Client: What is the target?

Consultant: An SLA1 homology domain-containing protein from Verrucomicrobiales, possibly just one domain of it.

Client: And the site?

Consultant: Mostly strands, with neighbouring helices and loops, carrying aromatic, aliphatic and charged side chains.

Client: The binder is an antibody Fv, numbered sequentially along each chain.

Target: MPSKADKEKYKRTLSYQAKNKSGWERLADLPVQRLSNTDGKIIVAKITYYDGEAVTLKMRGKSYRYPMEKLSAGSRKLILDCFE

Starting design: VH: QVQLVESGGGVVQPGRSLRLSCAASGFTFSSNTMHWVRQAPGKGLEWVAVMRRDGSRKDYVDSVKGRFTISRDNSKNTLYLQMNRLRAEDTAVYYCARPHTDGYPFDDKPGSYDAAVWGQGTTVTVSS VL: DIQMTQSPSSLSASVGDRVTITCRASQGGSYNMGWYQQKPGKAPKRLIYAADNLDSGVPSRFSGSGSGTEFTLTISSVQPEDFVTYYCLQEYRGRETFGGGTKVEIK

Predicted structure:
């Protein structure tokens, strides 16, 4: 059985590797998301890009550029957390 | 009806300055990210700068950083490119562009958030 | 920065041929890939956005595909007006990079 110290070292290594992933890579790695807009509508889409003002949402084979300001606060946070 | 018109190009000596203007009409200018793109004679397209609508973030291709400044005046629906310390390699046709439009995911078409819009360009020649 | 390699730099085709143009990014990631057409003396016109979305008013013979590091523009049956120059455009981290261009010439 690996020691407690060995398990802690492994966890730190994985943490460093995750920290080195770019925000753009973390965004690309998100599965299909359930987002909401400021009108309360639900958007179920893969987030494929973020340009600093809008996200690109792929749904049903099409892509849409959707402004961050039209997303709910919770949905904006989900996206922005990829870059923090 | 959507239109971008560049102006302010000309022939200047190296080390001089020019300010390009891009007049926008037919869309809500203040809501849109705007770009400058250039094309040297006989060469391909080169992105130059972006001005985002919100947060007023600016970015530039490395070769022009510190010399060029992108700006906008939303009250005049006008985008600007201030070009200082011009060099011969800055010789090009300069286009302004709105390459992105917002979409609506519940609509099959982009609708009023349509195709990319480019101006016809203004020519800058830097020659001694 | 991400390197973009567009190939070929030129190609010859006959009317009706299938034409494929490729852009390859030096590393993977989240990209917004576009394809542009430029006729001599004119501003570029966008054909494709977000890798595979046909822009409004663009003929259906144009299509885009790809993900990750490799993206293609296909013209299914080249028409006389298509013998012009094409550019890919990669947007990454809010910056843009054009490919080197492909001149499609009549055989």
């Amino acid at each position: 059985m690996p020691s407690k110290a060995d398990k802690e070292k492994y966890k730190r290594t994985l943490s460093y590797q995750a920290k080195n992933k770019s925000g753009w890579e973390r965004l690309a790695d998100l599965p299909v998301q359930r987002l909401s807009n400021t009108d309360g509508k639900i958007i179920v889409a893969k987030i494929t890009y973020y340009d600093g003002e809008a996200v690109t949402l792929k749904m049903r084979g099409k892509s849409y550029r959707y402004p961050m300001e039209k997303l709910s606060a919770g949905s904006r946070k989900l996206i922005l957390d990829c870059f923090e | 009806q959507v239109q971008l018109v560049e102006s302010g190009g000309g022939v200047v000596q190296p080390g001089r300055s020019l300010r390009l203007s891009c007049a926008a009409s037919g869309f809500t200018f203040s809501s849109n990210t705007m770009h400058w793109v250039r094309q040297a004679p006989g060469k391909g397209l080169e992105w130059v700068a972006v001005m985002r609508r919100d947060g007023s973030r600016k970015d530039y291709v490395d070769s022009v950083k510190g010399r060029f400044t992108i700006s906008r005046d939303n009250s005049k629906n006008t985008l600007y490119l201030q070009m200082n310390r011009l060099r011969a390699e800055d010789t090009a046709v300069y286009y302004c562009a709105r390459p992105h439009t917002d979409g609506y995911p519940f609509d099959d078409k982009p609708g009023s958030y349509d195709a990319a819009v480019w101006g016809q360009g203004t020519t800058v020649t830097v020659s001694s | 920065d991400i390197q973009m390699t567009q190939s070929p730099s030129s190609l010859s085709a006959s009317v009706g041929d299938r034409v494929t143009i490729t852009c390859r990014a030096s590393q993977g990631g989240s990209y917004n890939m576009g394809w542009y057409q430029q006729k001599p003396g004119k501003a570029p016109k966008r054909l494709i956005y977000a890798a595979d979305n046909l822009d409004s008013g663009v003929p259906s013979r144009f299509s885009g595909s790809g993900s990750g590091t490799e993206f293609t523009l296909t013209i299914s049956s080249v028409q006389p007006e298509d013998f012009v120059t094409y550019y890919c455009l990669q947007e990454y981290r809010g910056r843009e990079t054009f490919g080197g261009g492909t001149k499609v010439e009549i055989k």

Consultant: Every structure and binding outcome here is predicted, not measured. Each candidate is built on the best design so far, the reference, and compared with it.

Client: Describe how light Y31E, in CDR-L1, is predicted to bind.

Consultant: The starting design has no reliable pose, so the tyrosine's partners are unknown. The candidate is predicted to bind more weakly. Its pose is also uncertain, leaving no structural explanation.

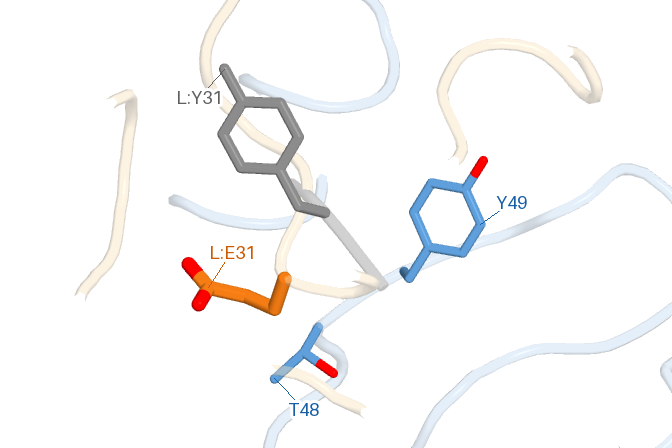
Light Y31E near target T48 and Y49, with the old side chain gray, the new one orange and target residues blue. Only one of the repeated predictions is pictured each time, with dashes for its possible hydrogen bonds; the text counts only contacts that most of the models share.

Client: What's the predicted effect of heavy P105A/light N53S, in CDR-H3 and CDR-L2?

Consultant: Neutral. Neither version docks convincingly, so this says little about either position.

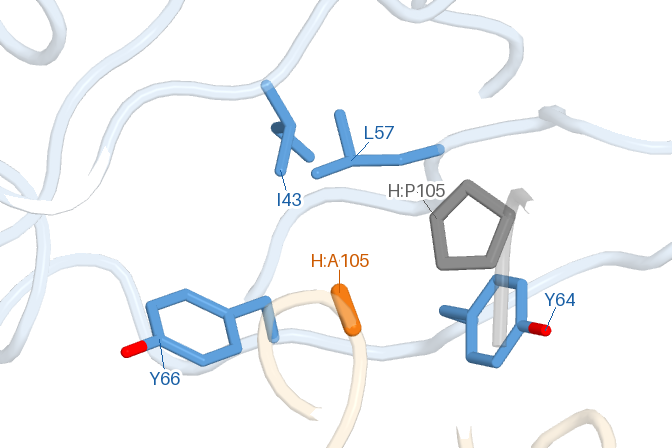
Heavy P105A with target I43, L57, Y64 and Y66, the old binder overlaid on the new pose.

Client: What's the outcome of heavy G103E/light Y31L, in CDR-H3 and CDR-L1?

Consultant: A predicted reduction, still without a dependable pose. Both candidates that replace light Y31 fare worse, but here the heavy mutation could be responsible.

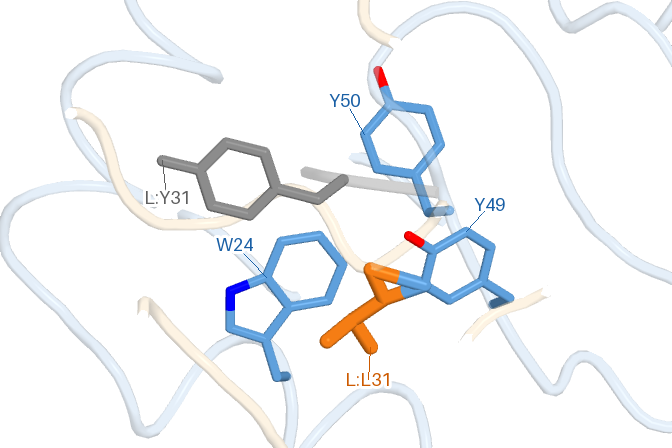
Light Y31L with target W24, Y49 and Y50, the old binder overlaid on the new pose.

Client: True or false: heavy R53Y, in CDR-H2, would favor binding.

Consultant: False; predicted binding is essentially unaffected. Trading the charge for a ring leaves the pose unresolved.

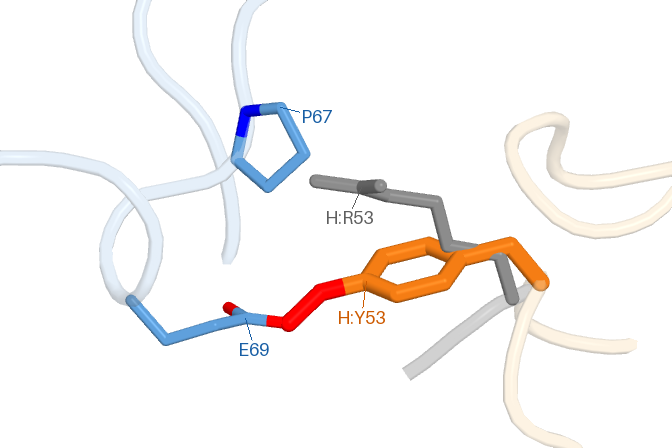
Heavy R53Y with target P67 and E69, the old binder overlaid on the new pose.

Client: How does heavy D102E/P105T, both in CDR-H3, compare?

Consultant: It is expected to bind more weakly. With no trustworthy contacts before or after, neither the longer acid nor the lost proline can be blamed. The starting design remains the reference.

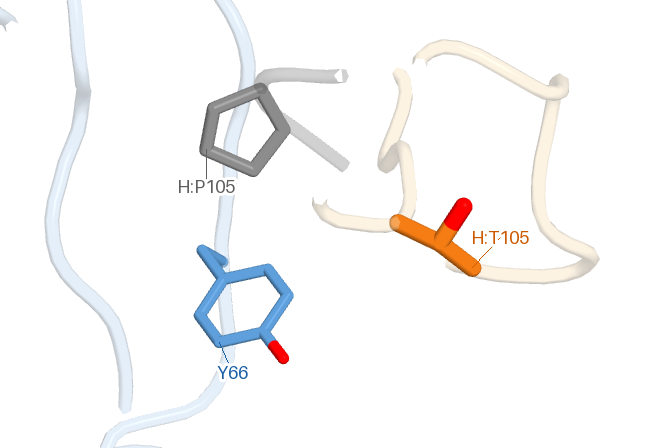
Heavy P105T with target Y66, the old binder overlaid on the new pose.

Client: What's the effect of light N32Q/Y92F, in CDR-L1 and CDR-L3, where the old residues have no known partners?

Consultant: Strongly positive in the prediction, and this becomes the reference. A confident pose appears, with light Q32 against target Y49 and light F92 against target W24. A longer amide and a ring without its hydroxyl may suit these aromatics better, though their contributions can't be separated.

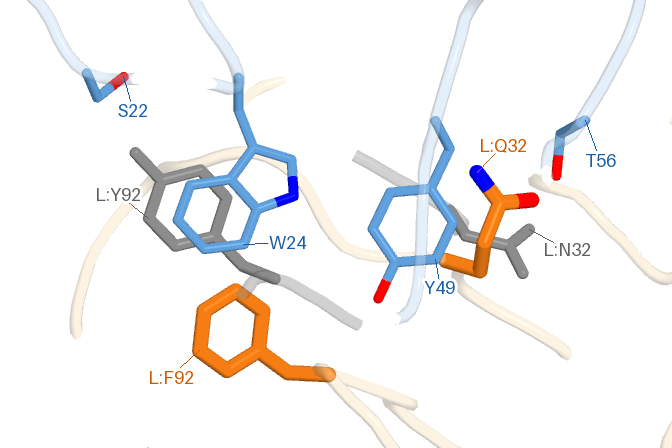
Light N32Q/Y92F with target S22, W24, Y49 and T56.

Client: Heavy F106, in CDR-H3, nestles among target L35, S36, N37, K41, I42, I43, Y66 and L71. What's the outcome of F106R?

Consultant: A reduction in predicted binding. The arginine finds no stable partner, and heavy P105 loses target I43. Heavy Y104 gains packing against target Y66, P67 and K70, apparently too little to compensate. This largely hydrophobic pocket probably suits a ring better than a charge.

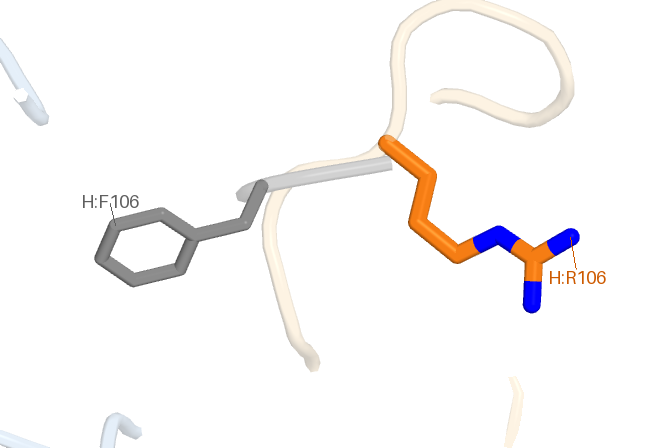
Heavy F106R, the old binder overlaid on the new pose, with no target residue close enough to draw.

Client: Heavy Y104, in CDR-H3, grazes target Y64. Light R93, in CDR-L3, rests on target W24, and its backbone hydrogen-bonds to target Y49. True or false: heavy Y104N/light R93F would favor binding.

Consultant: True, as modelled, and both carry forward. Light F93 keeps those contacts and adds target Y16, N20, D51 and G52, while heavy N104 only brushes target Y64 and Y66. The ring's broader packing is a plausible cause, but neither mutation is tested alone.

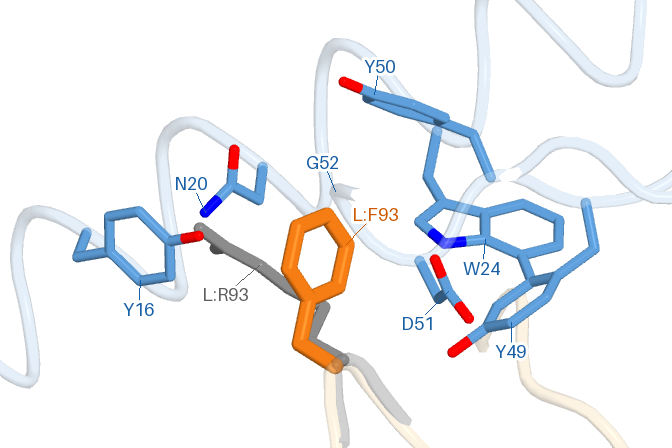
Light R93F with target Y16, N20, W24, Y49, Y50, D51 and G52, the old binder overlaid on the new pose.

Client: Heavy G111, in CDR-H3, has no lasting contact, and light F92 lies against target K21 and W24. Describe how heavy G111P/light F92A binds.

Consultant: About as the reference does, by prediction, so it isn't kept. The proline just reaches target Y64, and the alanine skims target Y49. The ring at light 92 seems dispensable now, unless the proline offsets its loss.

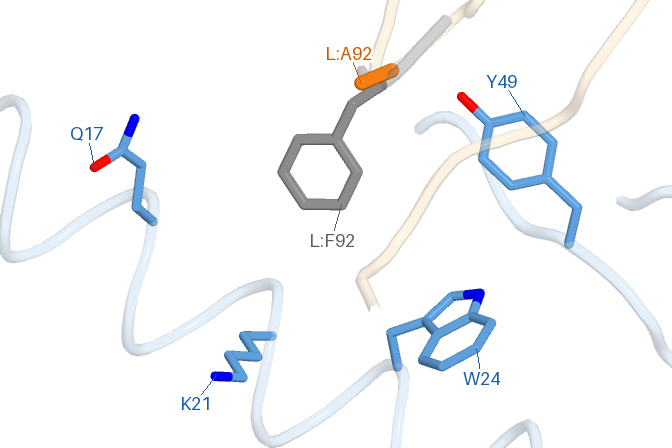
Light F92A with target Q17, K21, W24 and Y49.

Client: Heavy D102 forms a salt bridge with target R65 and packs against P67. What does D102Y do?

Consultant: Neutral, as computed. The tyrosine lies against both residues, and the pose shifts: light S30 gains packing on target Y49, while light E91 loses a backbone hydrogen bond to it. Packing may substitute for the charge pair.

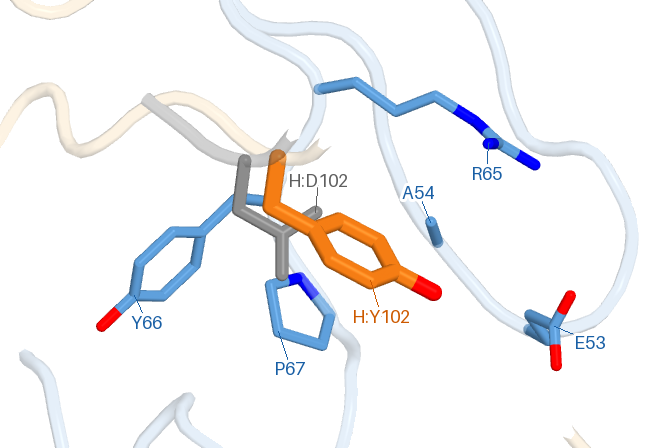
Heavy D102Y with target E53, A54, R65, Y66 and P67.

Client: Heavy T101, in CDR-H3, makes only glancing contact with target R65. What's the outcome of T101P?

Consultant: A predicted improvement, making this the reference. The proline's contact is just as faint, and heavy H100 stops packing on target R65, so contacts don't explain the gain. Proline may stiffen the loop in a useful shape.

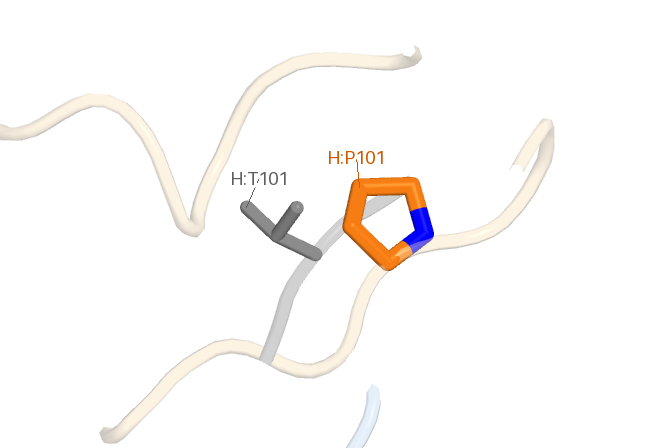
Heavy T101P, with no target residue close enough to draw.

Client: Heavy G103 hydrogen-bonds to target R65, backbone to backbone. Light E91, in CDR-L3, hydrogen-bonds to target Y49 and sits near the like-charged D51. True or false: heavy G103E/light E91I would favor binding.

Consultant: False; it is predicted to disfavor binding sharply. Heavy E103 keeps the backbone bond, packs on target Y64 and forms a salt bridge with target K62. Light I91 hardly reaches target Y49, and light F93 loses its backbone bond there, although light S30 gains one. Disruption around that tyrosine could be the cost. So could losing glycine's flexibility, since both candidates with heavy G103E do worse.

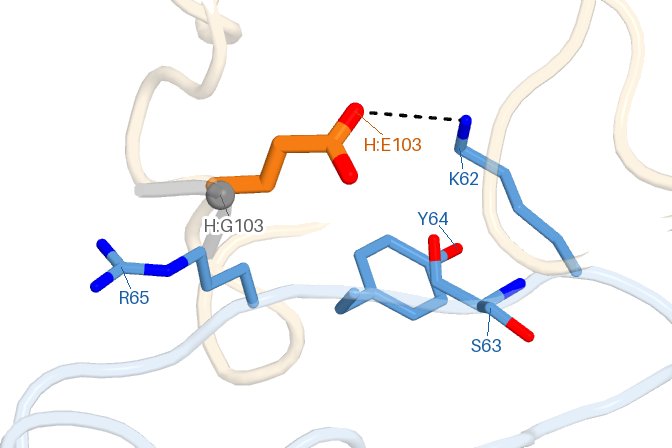
Heavy G103E with target K62, S63, Y64 and R65.

Client: Heavy D102 still pairs with target R65 and touches P67, while light S30, in CDR-L1, rests on target W24. How does heavy D102Y/light S30R bind?

Consultant: Much like the reference, in the model. Heavy Y102 packs on target R65 and P67 and hydrogen-bonds to E53. Light R30 keeps target W24 and adds a backbone bond to Y49. However, heavy R53 loses its salt bridge to target E53, and light E91 its bond to target Y49, so gains and losses may cancel.

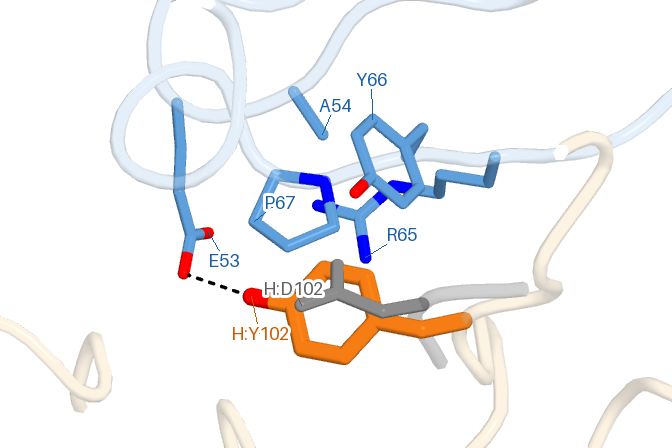
Heavy D102Y with target E53, A54, R65, Y66 and P67.

Client: Heavy F106 occupies its pocket, and light N53 lies against target K62 and S63, hydrogen-bonding to the serine's backbone. What's the effect of heavy F106I/light N53H?

Consultant: Strongly negative, by prediction. Heavy I106 reaches only target K41 and I43. Light H53 keeps the old contacts and adds a hydrogen bond to target S63, though light Y49 loses hold of that serine. The underfilled pocket is the likelier cause, given heavy F106R, but the histidine may contribute.

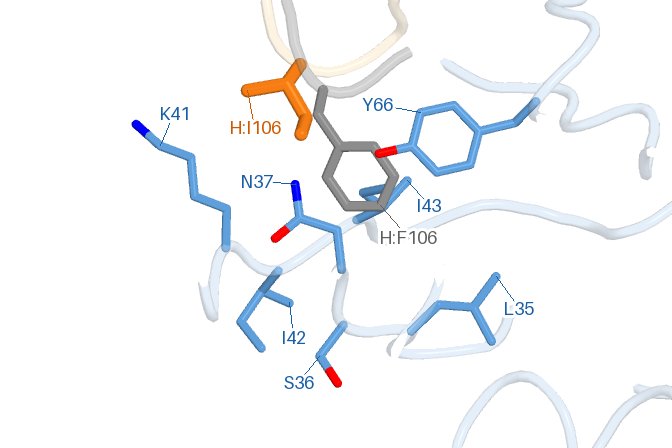
Heavy F106I with target L35, S36, N37, K41, I42, I43 and Y66.

Client: Heavy D102 has its salt bridge to target R65, and light E91 bonds to target Y49 beside D51. What's the outcome of heavy D102Y/light E91H?

Consultant: No meaningful predicted shift. Heavy Y102 hydrogen-bonds to target E53 and covers A54, R65, Y66 and P67. Light H91 gives up its bond to target Y49 and packs on D51, presumably easing the repulsion. The glutamate's hydrogen bond therefore looks replaceable, and its loss alone is unlikely to explain the drop with heavy G103E/light E91I.

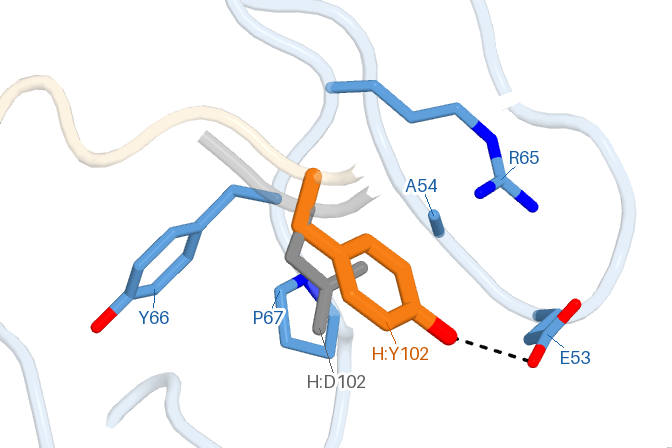
Heavy D102Y with target E53, A54, R65, Y66 and P67.

Client: Which design is best overall?

Consultant: The one with heavy T101P/Y104N and light N32Q/Y92F/R93F. It has a confident interface and is predicted to bind far better than the start.

Final design: VH: QVQLVESGGGVVQPGRSLRLSCAASGFTFSSNTMHWVRQAPGKGLEWVAVMRRDGSRKDYVDSVKGRFTISRDNSKNTLYLQMNRLRAEDTAVYYCARPHPDGNPFDDKPGSYDAAVWGQGTTVTVSS VL: DIQMTQSPSSLSASVGDRVTITCRASQGGSYQMGWYQQKPGKAPKRLIYAADNLDSGVPSRFSGSGSGTEFTLTISSVQPEDFVTYYCLQEFFGRETFGGGTKVEIK

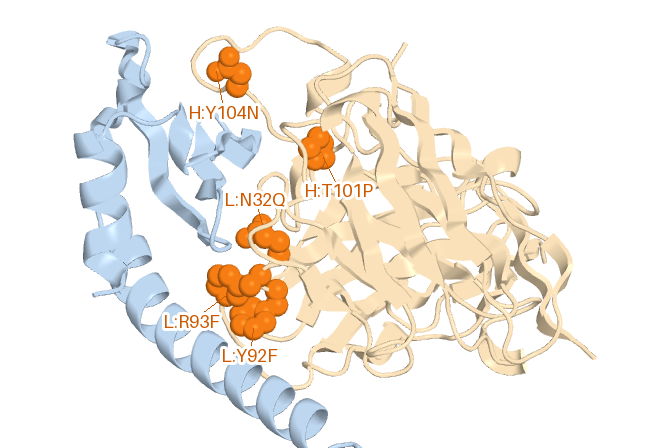
The final complex, with the target pale blue, the binder pale orange and side chains that differ from the start as orange spheres.

Client: So what does this target want?

Consultant: The predictions favor two packing anchors: phenylalanine at heavy 106, in the pocket lined by target L35, I43, Y66 and L71, and phenylalanine at light 93, against target Y16 and N20. Light Q32 and F92 arrive with the confident pose, though the latter looks less important afterward. Proline is favored at heavy 101.

Polar contacts complete the modelled interface. Heavy R52 and R53 pair with target E53, heavy D108 with target K62, and light D52 with target K58. Heavy 102 accepts either aspartate or tyrosine beside target R65.

The predictions argue against arginine at heavy 106 and, less cleanly, against isoleucine there or the heavy G103E/light E91I pair. Extra contacts alone don't ensure better predicted binding, especially when existing ones are lost in exchange.